# Mutations in a minibinder against CipC

The target was the CipC protein from Mucoromycota.

Target sequence: MGHHDHHHHHSHHMNQWEQQHQQYHNTPPQHHQSHLSHELIAGAASFAAVRAYEEKCKREGRPNNHAFAKELLAGFAAAEADKLIETKGLDFLDRQKARHHAQQQVHQYYEHEYERR

Starting binder sequence: QERPLTGAEEARHARIAREVAEKYTKRWRKIVAEEGGTMSDAELSEAFDKLLDEAMDELYAKIN

Computed backbone of the complex, before any changes:
């Protein structure tokens, strides 16, 4: 009967994004668009941006202000999606969708986190 | 002691965050376009982290 605390407390979005981030990095670049979708790229970008920001807040003792994070990280996640497309050498047909989806996912993550509190 | 932000303060912070985000996403896109094909994943992650640090520093400096 181990701990009944919230050891399954972390966000379902964050779990999905982490899986998408690992799937992205495990996909070799020799298959341009066939293995990568705008949804996979958006999730990988959202994980990278949010994880980086929140880890820095913890390490540096900076406040995690969700209003700031929402606006800053939506832009960073969109730019991260661009990076992920470019570094795999993809002929990107859905780049705008990946950027927009990454922005939306970050906004929704911080809005859901705020509402849960 | 814990005073919530007013609506005007929240709007100002959101505007600053959008401005900083736009500035640093332009810088990041330029780096990726010009150097991204020659950088390893580790080098790109380091460059991303550095830009994020700079963006966070600028945010906190501007909201005083």
């Amino acid at each position: 009967m181990g701990h009944h605390d919230h050891h399954h407390h972390h966000s379902h979005h964050m779990n999905q994004w982490e899986q998408q981030h690992q799937q992205y990095h495990n996909t070799p670049p020799q298959h341009h668009q066939s293995h990568l979708s705008h949804e996979l790229i958006a999730g990988a970008a959202s994980f990278a941006a949010v994880r980086a920001y929140e880890e820095k807040c913890k390490r540096e003792g900076r406040p995690n202000n969700h209003a700031f994070a929402k606006e800053l990280l939506a832009g960073f996640a969109a730019a991260e999606a661009d990076k992920l497309i470019e570094t795999k050498g993809l002929d990107f047909l859905d780049r705008q969708k990946a950027r927009h989806h990454a922005q939306q996912q970050v906004h929704q993550y911080y809005e859901h986190e705020y509402e849960r509190r | 002691q814990e005073r919530p932000l007013t609506g005007a303060e929240e709007a100002r912070h959101a505007r600053i965050a959008r401005e900083v985000a736009e500035k640093y996403t332009k810088r990041w896109r330029k780096i990726v376009a010009e150097e991204g094909g020659t950088m390893s994943d580790a080098e790109l992650s380091e460059a991303f982290d550095k830009l994020l640090d700079e963006a966070m520093d600028e945010l906190y400096a501007k909201i005083n």

Nothing here was measured: the structures were computed, and each change in binding reflects a model's assessment of that variant's predicted interface.

## T25F

T25F, in the binder's first helix, was predicted to destabilize the complex relative to the starting design. The threonine had rested against the target's G75 and A79, and the model could not place the phenylalanine candidate reliably. Glycine and alanine let a neighboring helix approach closely, so there may have been too little room for a ring. The starting design remained the current lead.

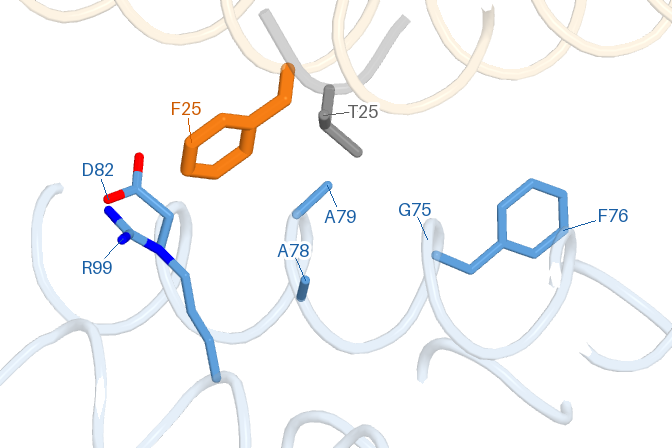
Binder mutation T25F near target G75, F76 and A79, with the old side chain in gray, the new one in orange and target residues in blue. Here and below, any dashes link polar atoms that lie close in one sampled model; only those that persist from model to model count as bonds in the text.

## L52F and D53P

Together, L52F and D53P in the second helix had a destabilizing predicted effect, and neither was kept. Binder L52 had sat among the target's A52, Y53, K56 and F76, while binder D53 formed a salt bridge with target K56. No dependable binding geometry emerged afterward. Phenylalanine may have crowded the site, and proline both removes the charge and tends to disrupt a helix, but their effects could not be separated.

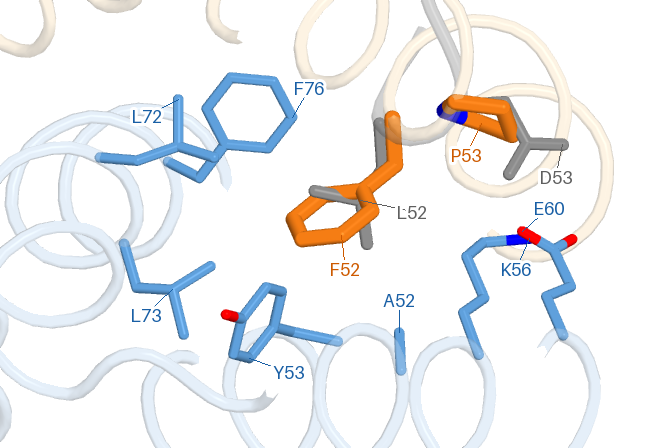
L52F and D53P overlaid on the earlier design's pose, with target A52, Y53, K56 and F76.

## L5F and H13N

The candidate combining L5F and H13N was predicted to stabilize the complex and became the current lead. Neither L5, in the binder's opening loop, nor H13, in its first helix, had touched the target consistently. The new F5 grazed target N65, and N13 grazed target F68. Such faint contacts did not explain the gain or show which mutation mattered.

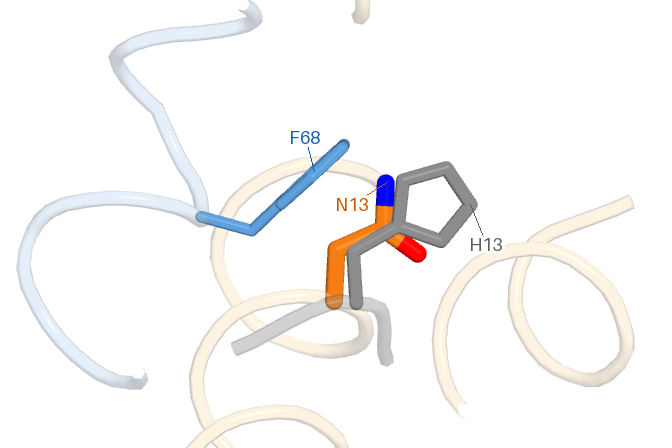
H13N beside target F68.

## R18E and F48I

A large predicted destabilization followed R18E and F48I, so both were dropped. In the first helix, R18 had lain against target E71 and formed a salt bridge with it. In the second, F48 had contacted target A49 and F76. The candidate's placement was uncertain. Glutamate would turn an attraction into a repulsion, and isoleucine would give up a broad aromatic surface, so either could have been responsible.

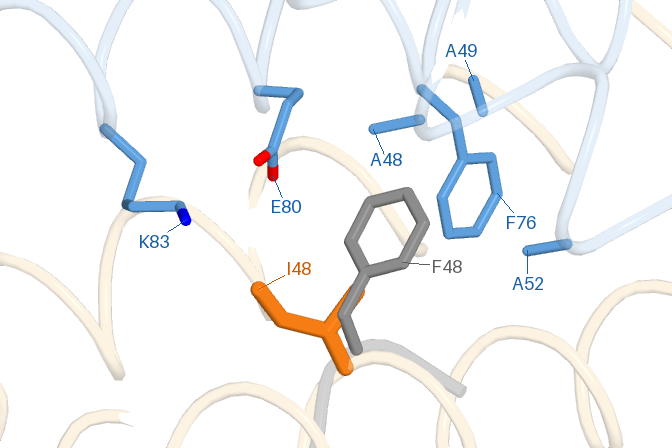
F48I superposed on the earlier design's pose, with target A48, A49, F76 and E80.

## A17V and L52Y

A17V with L52Y was also predicted to destabilize the complex greatly, and the current lead stood. Binder A17 had fitted against target F68 and L72, and binder L52 against target A52, Y53, K56 and F76. With both enlarged, the model found no convincing arrangement. Crowding was plausible at either site. Both aromatic replacements of L52 had fared poorly, though each came with a second mutation.

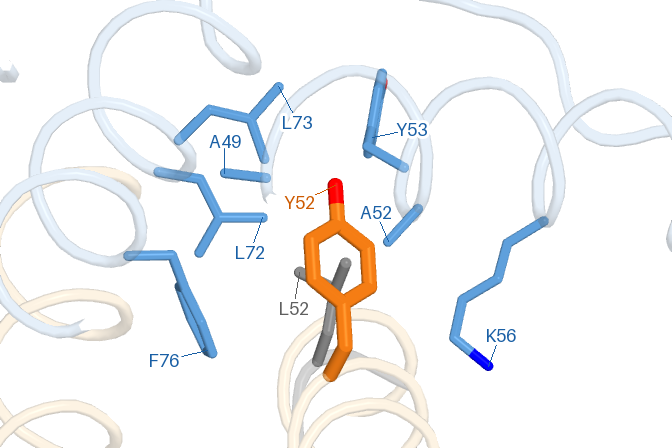
L52Y overlaid on the earlier design's pose, among target A52, Y53, K56 and F76.

## A14K

The model predicted that A14K, in the first helix, would stabilize the complex, making this candidate the current lead. The alanine had only brushed target E71, and the lysine only brushed target F68. Elsewhere, binder F48 gained contact with target E80, and binder L52 with target L73. A positive charge near E71 might help, but no salt bridge appeared, so the benefit may have come indirectly from closer seating of the second helix.

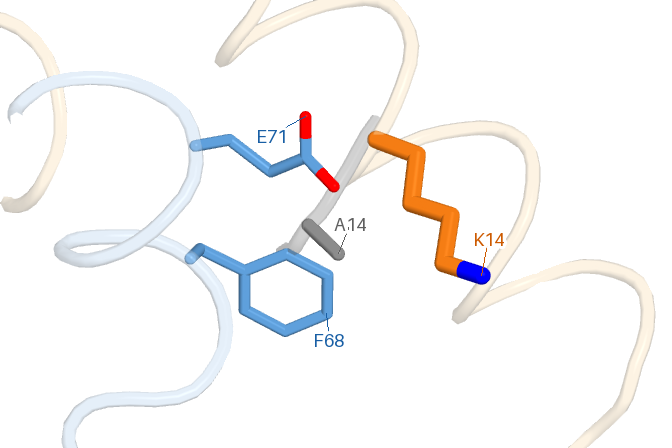
A14K with target F68 and E71.

## M56E

M56E, in the second helix, was strongly destabilizing in the prediction and was discarded. The methionine had reached across the target's Y53, K56, A69, L72 and L73, a largely nonpolar patch well suited to a flexible, hydrophobic side chain. The glutamate candidate could not be positioned with confidence. Burying a carboxylate there probably cost more than any attraction to target K56 could repay.

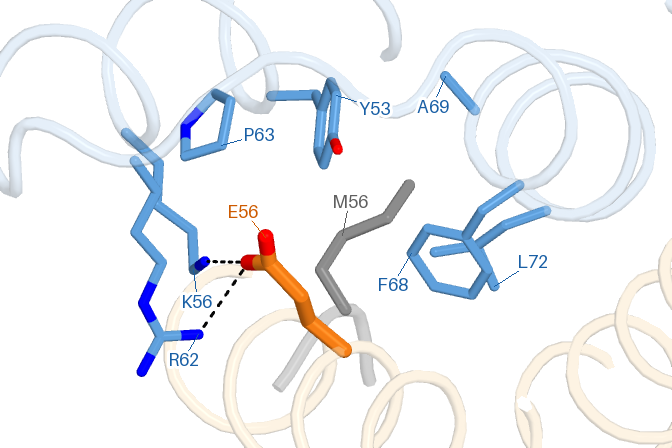
M56E near target Y53, K56, A69 and L72.

## E2R

E2R left the predicted stability of the complex essentially unchanged and was not carried forward. Neither glutamate nor arginine at this position in the binder's opening loop made a lasting contact with the target, which probably explains why reversing the charge mattered so little.

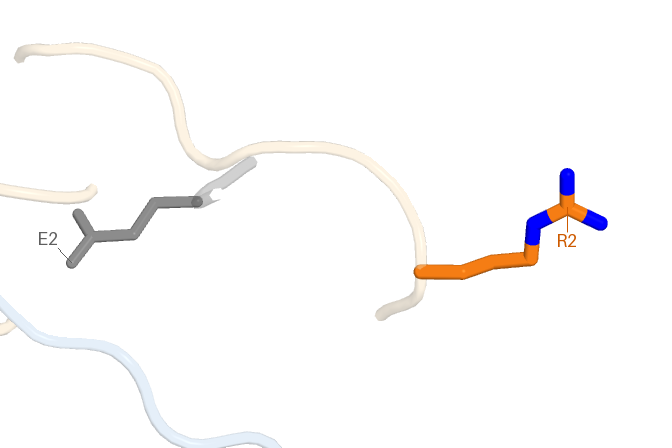
E2R, with the old binder overlaid on the new pose and no target residue near enough to draw.

## D41R

Another charge reversal, D41R in the second helix, was predicted to destabilize the complex severely and was set aside. The aspartate had no consistent target partner, and the arginine merely skimmed target H21 and H25, yet the binder shifted. Binder T25 lost target F76 and A79, and binder F48 lost target E80, while new contacts formed with target F68, E71 and K56.

The local contacts did not account for this movement. One possibility is that an acidic residue better suited the nearby lysine-bearing stretch of the target.

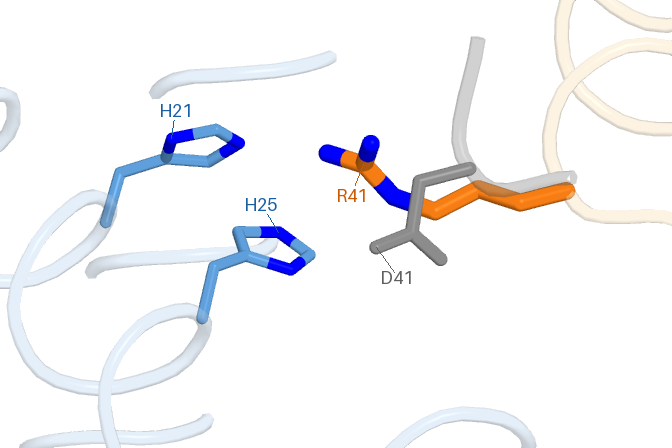
D41R with target H21 and H25.

## A17S and W28F

Predicted stabilization came with A17S and W28F, both in the first helix, and the pair entered the current lead. Serine kept the alanine's contact with target F68 and added a hydrogen bond to that residue's backbone. Phenylalanine covered target A79 and K83, as tryptophan had. Binder L52 also reached target L72, although binder K14 now lay near the like charge of target K70. The hydrogen bond, gained with little added bulk, was an appealing explanation, but neither mutation was tested alone.

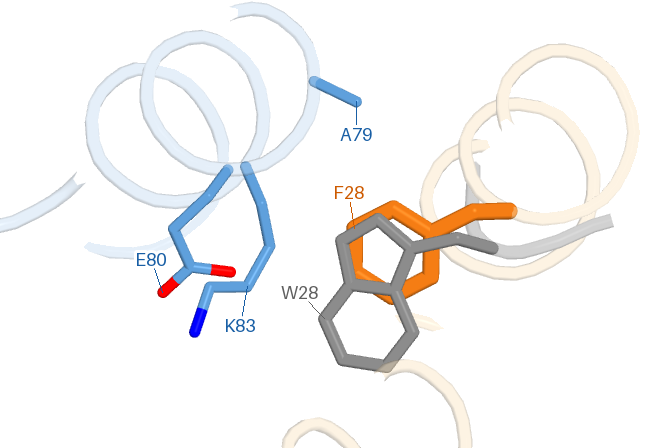
W28F beside target A79, E80 and K83.

## A55N

The complex was predicted to be far less stable with A55N, in the second helix, so the alanine stayed. Its methyl group had rested on target F76, whereas the asparagine candidate had no trustworthy bound structure. A larger, polar amide was probably a poor fit against the aromatic ring, where it would struggle to find hydrogen-bond partners.

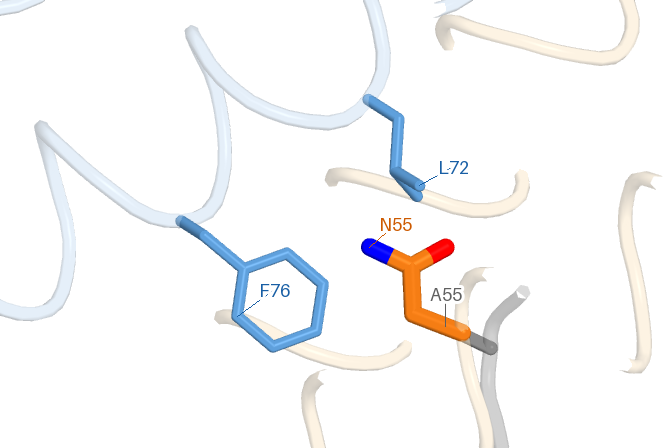
A55N superposed on the earlier design's pose, with target L72 and F76.

## K14H and T25Y

Pairing K14H with T25Y in the first helix was predicted to destabilize the complex, and neither was retained. Histidine kept the lysine's contact with target E71, added a hydrogen bond to it and removed the like-charge pairing with target K70. Tyrosine lay against target A78 and A79, where threonine had touched F76 and A79.

Contacts were gained with target F68, L72 and F76 elsewhere, but binder R18 lost its salt bridge to target E71, S17 its packing on target F68, and R29 its contact with target A79. Given the T25F result, the ring was a reasonable suspect, though histidine could also have competed with R18 for the glutamate.

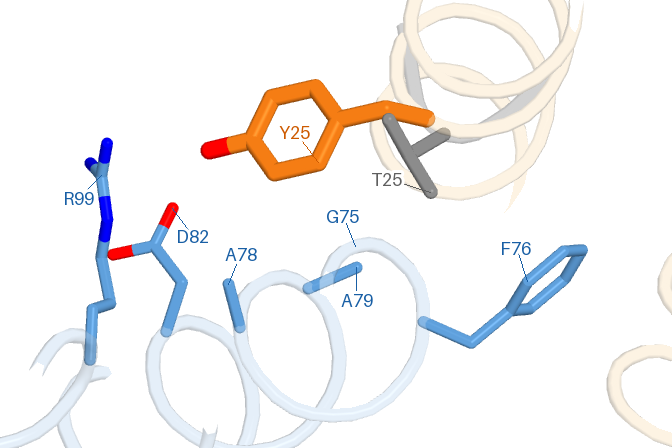
T25Y near target F76, A78 and A79.

## D57S

On its own, D57S in the second helix was predicted to destabilize the complex, leaving the current lead in place. The aspartate had formed a salt bridge with target R62 despite lying near target E60. Serine made no persistent contact, and binder Y60 lost touch with target F68. The salt bridge was apparently worth more than relief from the neighboring negative charge.

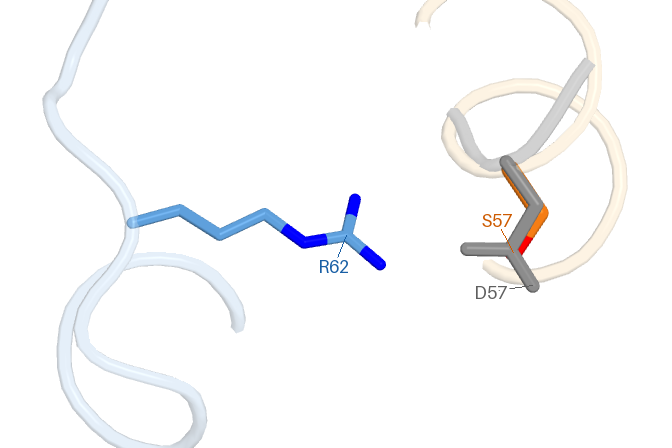
D57S with target R62.

## V20L

V20L, in the first helix, was predicted to stabilize the complex and was adopted into the current lead. Like valine, leucine only grazed target L72. The differences lay elsewhere: binder F5 and N13 settled against target F68, and binder F48 reached target A48. Binder K14 no longer sat close to target K70, while binder Y60 lost its contact with F68. Leucine favors helices more than valine does and may have adjusted the binder's own packing, but its direct contact did not explain the gain.

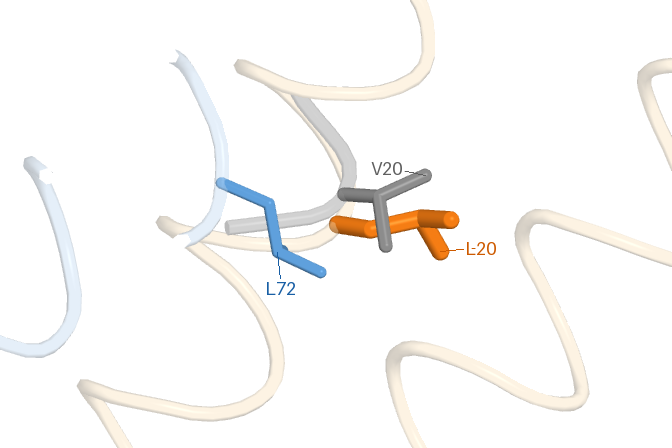
V20L beside target L72.

## T25W

For T25W, the prediction was a large destabilization, and the threonine was retained. Where it had contacted target F76 and A79, tryptophan lay on target L72, G75 and F76, and the binder moved. Binder F5 and N13 lost target F68, and binder K14 lost target E71. New contacts from binder A21, F28 and L44 evidently did not compensate. Every aromatic tried at position 25 had appeared in a poorer candidate, suggesting that the close approach of the helices required a small side chain.

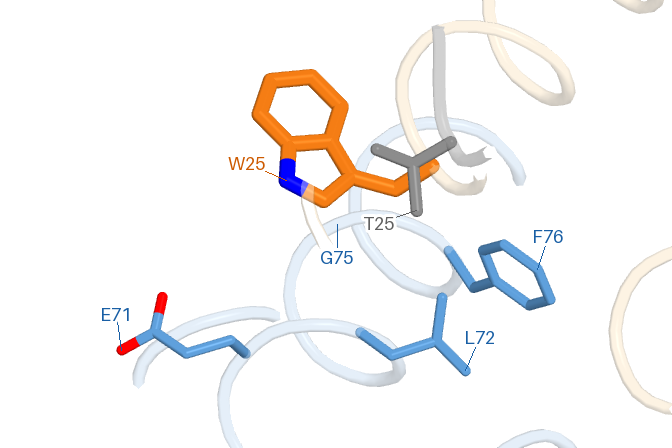
T25W with target E71, L72, G75 and F76, the old binder overlaid on the new pose.

## F28L

F28L, in the first helix, was predicted to destabilize the complex sharply and was not kept. Phenylalanine had covered target A79 and K83, while leucine made only glancing contact with A79. The adjacent binder R29 also lost its contact with target A79 and its salt bridge to target D82. Since tryptophan had covered the same patch as phenylalanine, an aromatic ring's reach seemed important for holding this end of the helix against the target.

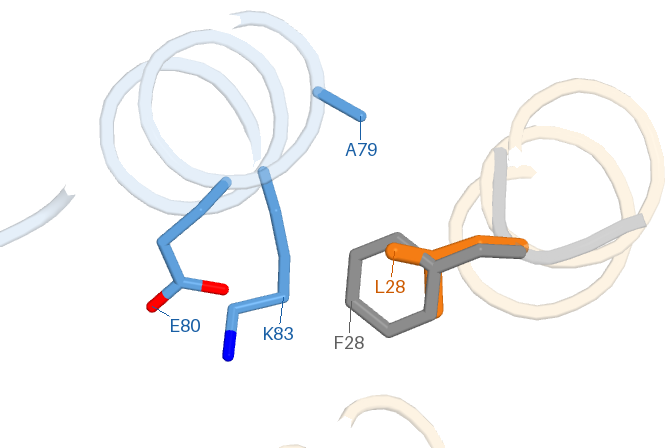
F28L near target A79, E80 and K83.

## The best design

The V20L candidate was the best overall, carrying L5F, H13N, A14K, A17S, V20L and W28F. Its interface was modelled with confidence, and its complex was predicted to be much more stable than the starting one.

Final binder sequence: QERPFTGAEEARNKRISRELAEKYTKRFRKIVAEEGGTMSDAELSEAFDKLLDEAMDELYAKIN

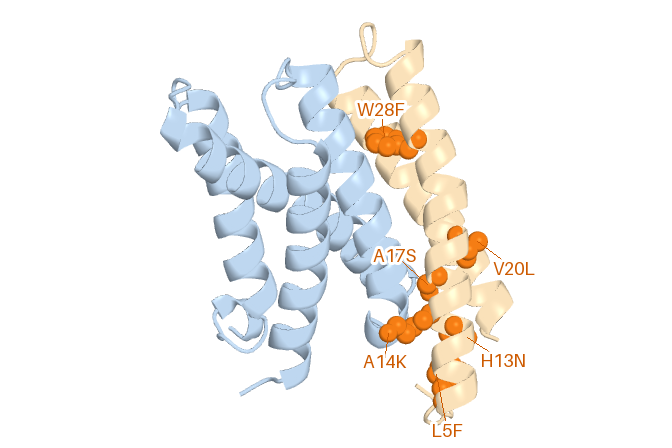
The final complex, with the target in pale blue, the binder in pale orange and side chains that differ from the start as orange spheres.

## What the predictions favor against CipC

The predictions favored nonpolar coverage of the target's helical surface around F68, L72, F76 and A79, along with A49, A52 and Y53. Binder F48, L52, A55 and M56 formed the core on the second helix, with the clearest evidence for a small nonpolar residue at 55 and a hydrophobic one at 56. On the first helix, the preferences were a compact residue at 25 and an aromatic at 28. Serine at 17 offered a hydrogen bond to the backbone of target F68, which binder F5, N13, K14, L59 and I63 surrounded. Lysine at 14 and leucine at 20 each helped, possibly indirectly.

Around that core, complementary charges were favored. In the final model, binder R29 paired with target D82, D41 with target K88, D49 with target R51, D53 with target K56 and R59, and D57 with target K56. Of these binder positions, only 41 and 57 were tested alone, and both did better with aspartate.

The predictions argued against rings at binder position 25, leucine at 28, arginine at 41, serine at 57, and polar or charged replacements at 55 and 56. Glutamate at 18, valine at 17, isoleucine at 48, aromatics at 52 and proline at 53 also warranted caution, although each was seen only alongside another mutation.